Student: The target is the 5'-3' exonuclease domain of the flap endonuclease Xni from Shewanella baltica: ERSQFLDLMALAGDSGNKIPGIAGIGPKSAAELLKTFRSLPTLFSSLSNLGAKQAKKLAEGKEMARLSYKLAQLQTDLPLNINLKDFRVIDSL

The starting design is a 93-residue minibinder: SIERVFRLFRQLLRITSQMTDLAIERVKVRVKGDDPEKEEELEEQLKEKYEEFSETADEFFKHIREVAGGSEAGQELMRTVRRMKPWAFALLD

Folding the sequences together gives this model.
Amino acid sequence: ERSQFLDLMALAGDSGNKIPGIAGIGPKSAAELLKTFRSLPTLFSSLSNLGAKQAKKLAEGKEMARLSYKLAQLQTDLPLNINLKDFRVIDSL
Amino acid sequence: SIERVFRLFRQLLRITSQMTDLAIERVKVRVKGDDPEKEEELEEQLKEKYEEFSETADEFFKHIREVAGGSEAGQELMRTVRRMKPWAFALLD
């Protein structure tokens, strides 16, 4: 789903698209967290339900996750293939 | 000219990438919390880049209307750039 995709990117990041995510949280951990908590707001309001080490990583990385969410939205809203499509459009002009 | 439209679009993408780098650095400085002067400096750099984005976008719209104002392809490219601006603005937060 689009909203869970953005939540996943916010946690795990995507180095290929310069989306940093939360340090120490990889794709598997992010997927497990979202399977349990369903959304970032719920996850961040529920840190007391996690082990202390993971809760610390998430708390310290919350602001980077918020930025990463915004960065992932751009990738979704502005297609990464825009240069190829836009070149064809510009060439036709 | 079409070449100028293409150059301006590439410049918009580059400014967006620069703003992304600045936004990431600002989060790192904010989380560390020991250099408020640096955080403010990055904030000002982000604002300056957004102004550069806005001026470049205005120039882009001026030239694309002269070359392709009536075409469906030109309208798609204009719509794309129109969506980039509020996203770039959101990076100032």

How does it sit?

Tutor: Binder helix 1 lays T20, A23, I24 and V27 along a hydrophobic strip formed by target M64, L67 and L71, with R30 pairing with target E63. On helix 3, M84 and W87 cover target L78 and L74. All structures and outcomes here are computed predictions, not measurements.

Student: What does L77G/L91R do?

Tutor: It underperforms badly in silico. Both helix 3 leucines lightly touch target hydrophobes, L77 at I90 and L91 at L67 and L71. Afterward, no reliable pose emerges. Glycine may loosen the helix, or arginine may suit those leucines poorly.

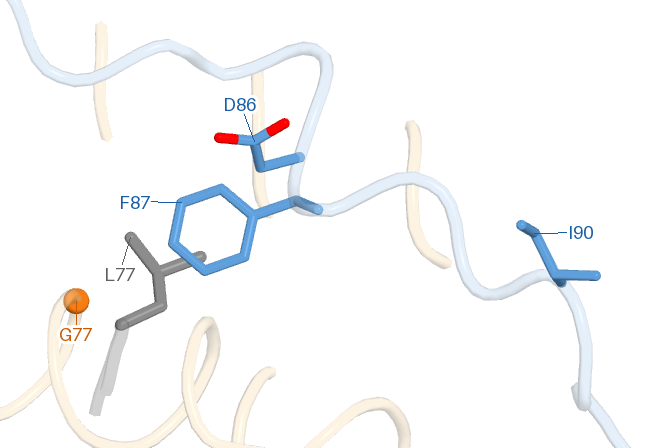
L77G near target D86, F87 and I90, with the old side chain gray, the new one orange and target residues blue. Here and below, any dashes link polar atoms that lie close in one sampled model; the description keeps to bonds found in a majority of the models.

Student: And A68M/M84W?

Tutor: Predicted binding is about unchanged. W84 reaches target L74 as well as L78, but the loop residue M68 finds no stable partner, and binder K28 leaves target M64.

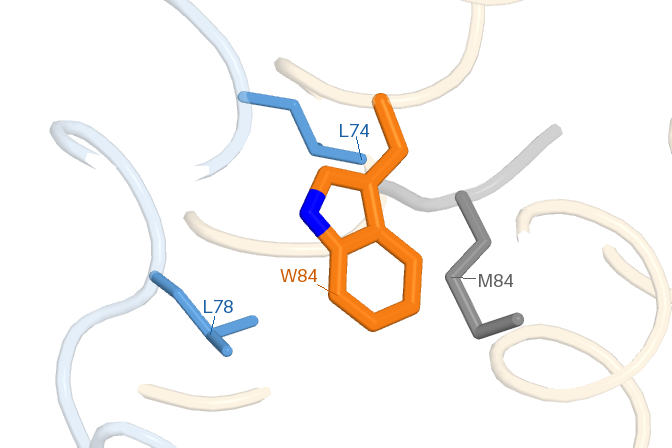
M84W with target L74 and L78.

Student: What about A73R/L77Y on helix 3?

Tutor: This variant outperforms the start in silico and becomes the current lead. The contacts hardly explain it: A73's contact with target V89 goes, and neither new side chain holds a steady partner in this model. Elsewhere, binder R10 gains a salt bridge to target D91.

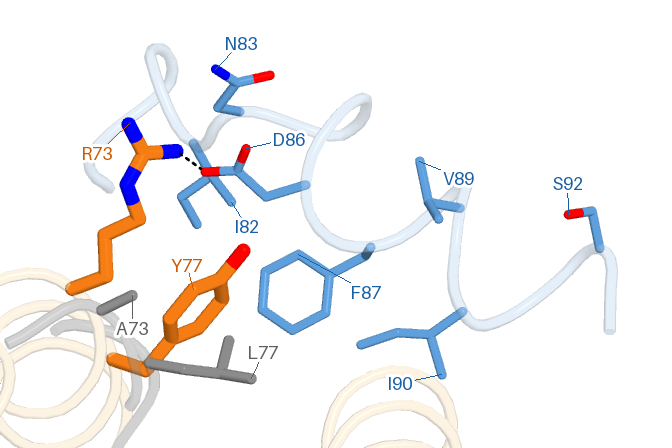
A73R/L77Y near target D86, F87, V89 and I90.

Student: How does I2V/T80M fare?

Tutor: It ties with the current lead. V2, at the start of helix 1, grazes target I90 and D91, while position 80 trades target P79 for L78. Binder Y77 meets target I90, but R10's salt bridge disappears.

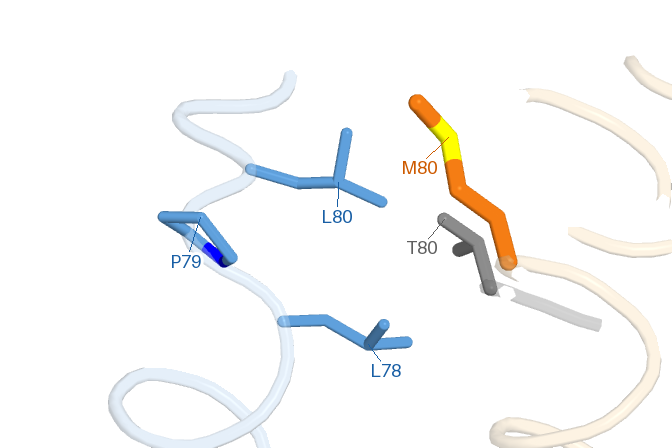
T80M beside target L78, P79 and L80.

Student: And D21T/T80D?

Tutor: That is predicted to weaken binding. On helix 1, D21 forms a salt bridge with target K18, which neutral threonine cannot keep. D80 touches target L78 and hydrogen-bonds to N83. The lost charge pair is a plausible cause, though neither swap is isolated.

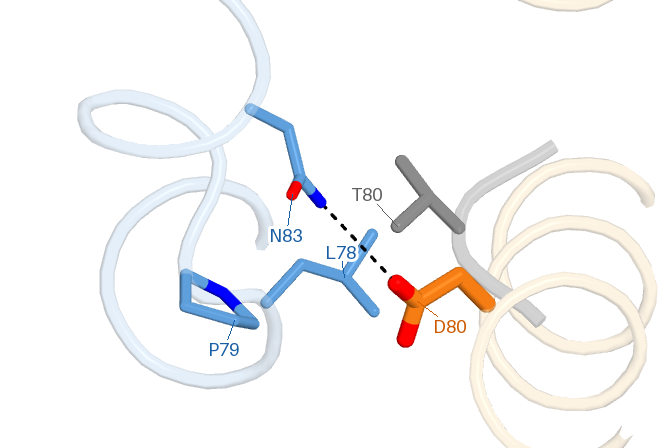
T80D with target L78, P79 and N83.

Student: What happens with F6L/R10F on helix 1?

Tutor: It underperforms the current lead in silico. Position 6 moves from target D91 to F87 and I90. F10 rests against target F87 and D91, forfeiting arginine's salt bridge, and the added hydrophobic contact apparently fails to compensate.

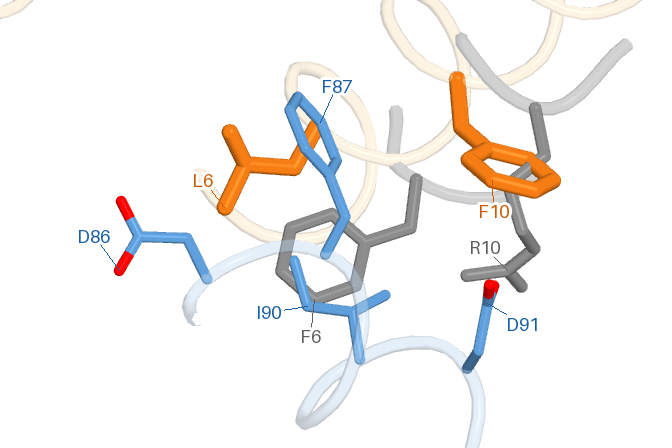
F6L/R10F near target F87, I90 and D91.

Student: What about F9A/W87Q?

Tutor: The pair is predicted to strengthen binding and is carried forward. W87 lies against target L71 and L74 and hydrogen-bonds to K70's backbone. Q87 keeps L74, meets Q73 and hydrogen-bonds to D77, so an amide seems suited to this polar edge. A9, on helix 1, touches target P79 as well as I82. The pose shifts, bringing binder L13 onto target L78 and breaking R10's salt bridge; smaller side chains may permit this new seating.

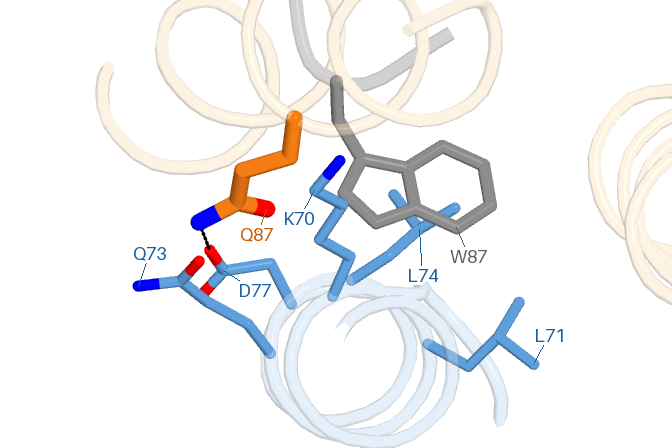
W87Q among target K70, L71, Q73, L74 and D77.

Student: And K28Y/R73A?

Tutor: In silico, it underperforms. Helix 1's K28 only brushes target M64, and tyrosine finds no lasting contact. In the current lead, R73 now forms a salt bridge with target D86. Alanine still touches D86 but cannot pair with its charge, which may explain the drop.

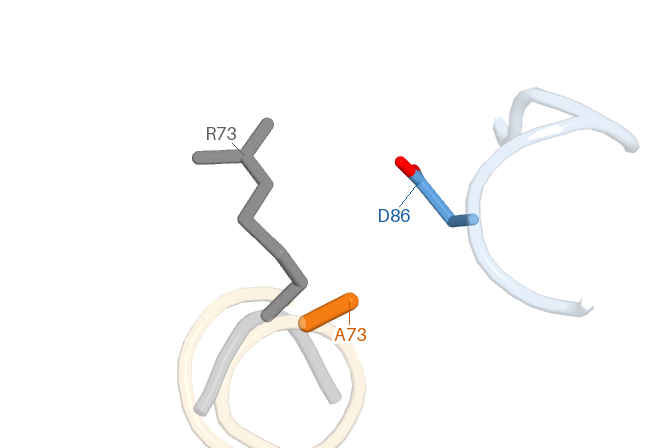
R73A beside target D86.

Student: What does L13I/D93E do?

Tutor: The prediction hardly moves. I13 keeps target L80 but loses L78. At the binder's tail, D93's salt bridge to target K70 dwindles to a faint touch with glutamate.

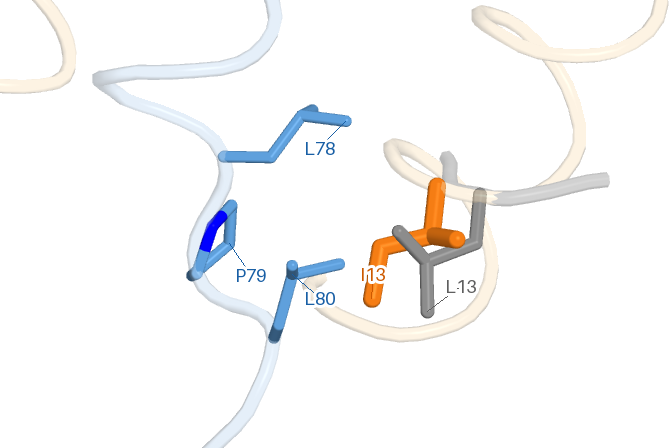
L13I near target L78, P79 and L80.

Student: And Y77R/A88E on helix 3?

Tutor: This is predicted to weaken binding sharply. Y77 now lies against target D86 and F87 and hydrogen-bonds to D86; arginine keeps both partners and adds a salt bridge. A88 grazes target L74, whereas E88 has no steady contact, and binder L13 and T16 lose target L78 and L74, respectively. A charge beside those leucines may be costly, as may losing the aromatic ring.

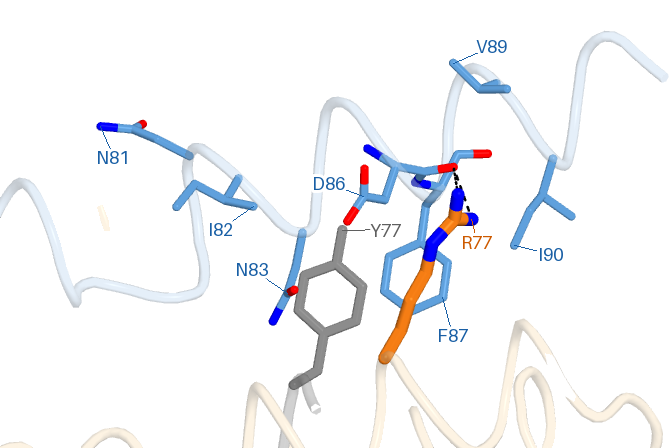
Y77R near target I82, N83, D86 and F87.

Student: How about M84A/Q87N?

Tutor: It comes out level with the current lead. N87 preserves glutamine's contacts, including the hydrogen bond to target D77. A84 gives up target L78 and P79, but binder F53 reaches L78, perhaps filling in.

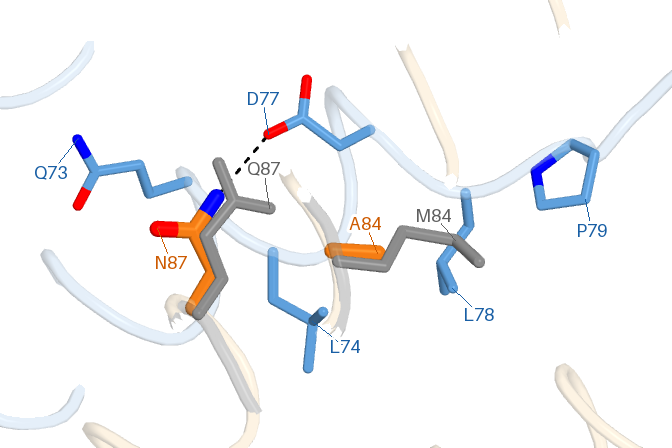
M84A/Q87N with target Q73, L74, D77, L78 and P79.

Student: And F6P/T16A on helix 1?

Tutor: It outperforms in silico and becomes the current lead. P6 keeps target L84 but loses I82, and A16 keeps target L78 but loses L74. Those losses don't explain the gain, though proline is often tolerated near a helix's start and alanine favors helices.

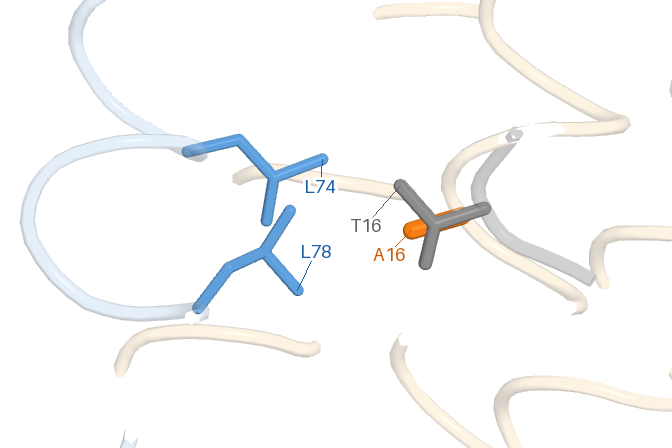
T16A beside target L74 and L78.

Student: What about S17D/L91E?

Tutor: Predicted binding weakens greatly. On helix 1, D17 turns serine's hydrogen bond with target K18 into a salt bridge. However, L91 nestles against target K70 and L71, while E91 has only a backbone hydrogen bond to K70. Binder L13 and A16 also leave target L78. Losing leucine's nonpolar fit is the likelier culprit.

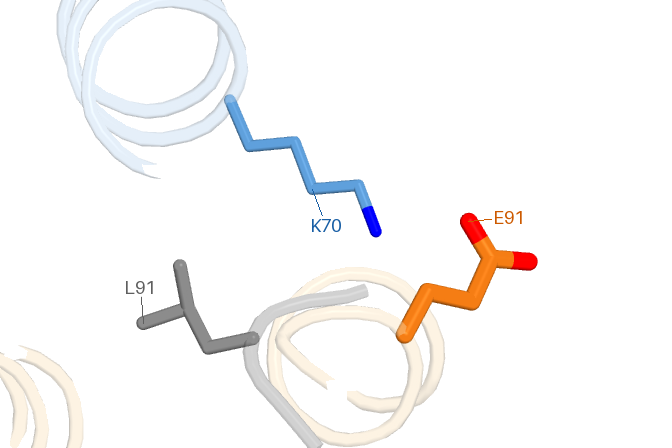
L91E near target K70, with the old binder laid onto the new pose.

Student: And V31K/T80N?

Tutor: There is no clear predicted change. Position 31, on helix 1, moves from target E63 to E60 without forming a salt bridge, and N80 touches target D77 just as threonine does.

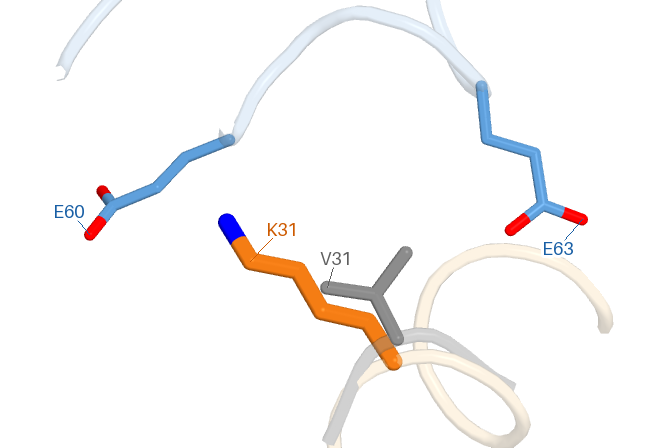
V31K with target E60 and E63.

Student: What does V81I/D93Q do?

Tutor: It matches the current lead in silico. Either residue at helix 3 position 81 only skims target L80. Q93 loses the salt bridge to target K70, as E93 does, suggesting that this bridge is dispensable.

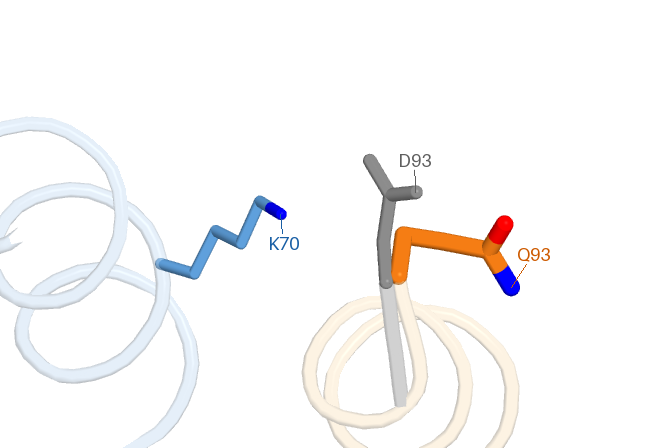
D93Q beside target K70.

Student: How does I2L/R83Q fare?

Tutor: Predicted binding stays about the same. Position 2 moves from target D91 to L84. On helix 3, Q83 still touches target D77 but lacks arginine's salt bridge, and binder Y77 loses hydrogen bonds to target N83 and D86, all at little apparent net cost.

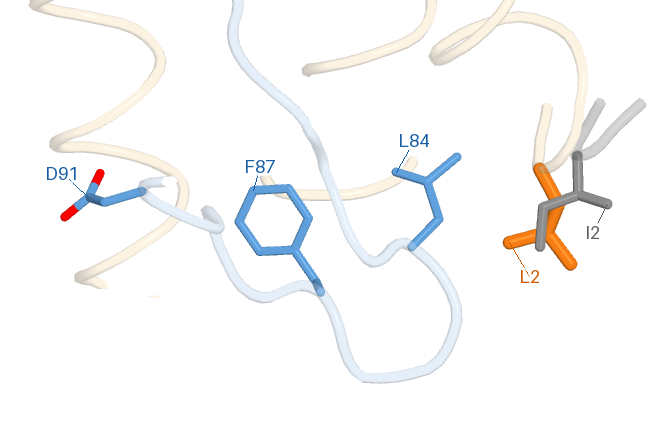
I2L near target L84, F87 and D91.

Student: And A90I/L91F, at the end of helix 3?

Tutor: It underperforms by a wide margin in silico. Both larger side chains reach target L74, but position 90 loses its backbone hydrogen bond to target K70, and position 91 leaves K70. The pose shifts, taking binder L13 and A16 off target L78. The extra bulk may pry the interface out of place.

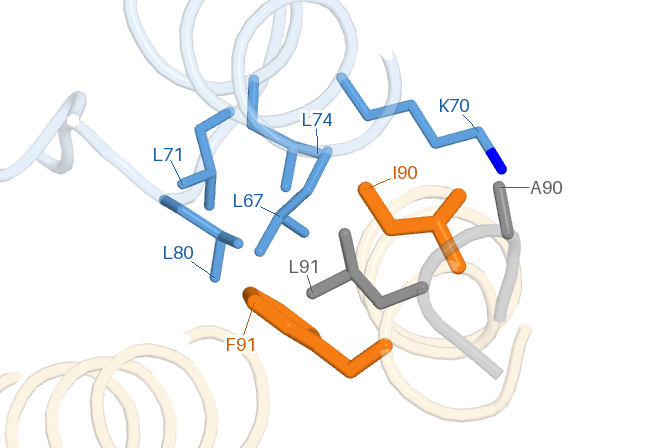
A90I/L91F among target L67, K70, L71 and L74.

Student: Which design is best overall?

Tutor: The one carrying F6P/F9A/T16A/A73R/L77Y/W87Q, which far outperforms the start in silico and has a confidently predicted interface: SIERVPRLARQLLRIASQMTDLAIERVKVRVKGDDPEKEEELEEQLKEKYEEFSETADEFFKHIREVAGGSERGQEYMRTVRRMKPQAFALLD

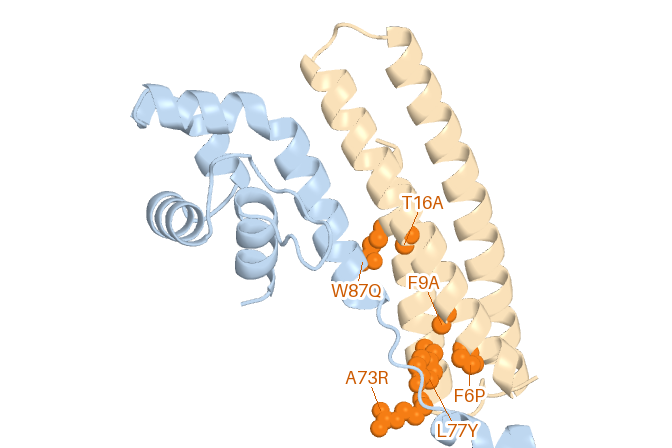
The final complex, with the target pale blue, the binder pale orange and side chains that differ from the start as orange spheres.

Student: So what does this target want from a binder?

Tutor: The predictions favor a close-fitting, largely nonpolar core: binder T20, A23, I24 and V27 along target M64, L67 and L71, with L13 and A16 against target L78, and L91 against target K70 and L71. Around it, they favor complementary polar groups: binder D21 for target K18, R73 for D86, and an amide at 87 for D77. Binder Y77 supplies a ring beside target F87, and compact residues appear to suit binder positions 6, 9 and 16. Binder positions 2, 31, 84 and 93 tolerate the changes tried.

Since the swaps come in pairs, individual blame is uncertain, but the predictions argue against charge at binder 88 or 91, extra bulk at 90 and 91, and glycine or arginine at 77. They give no reward for a new salt bridge when the binder also loses its hold on target L78.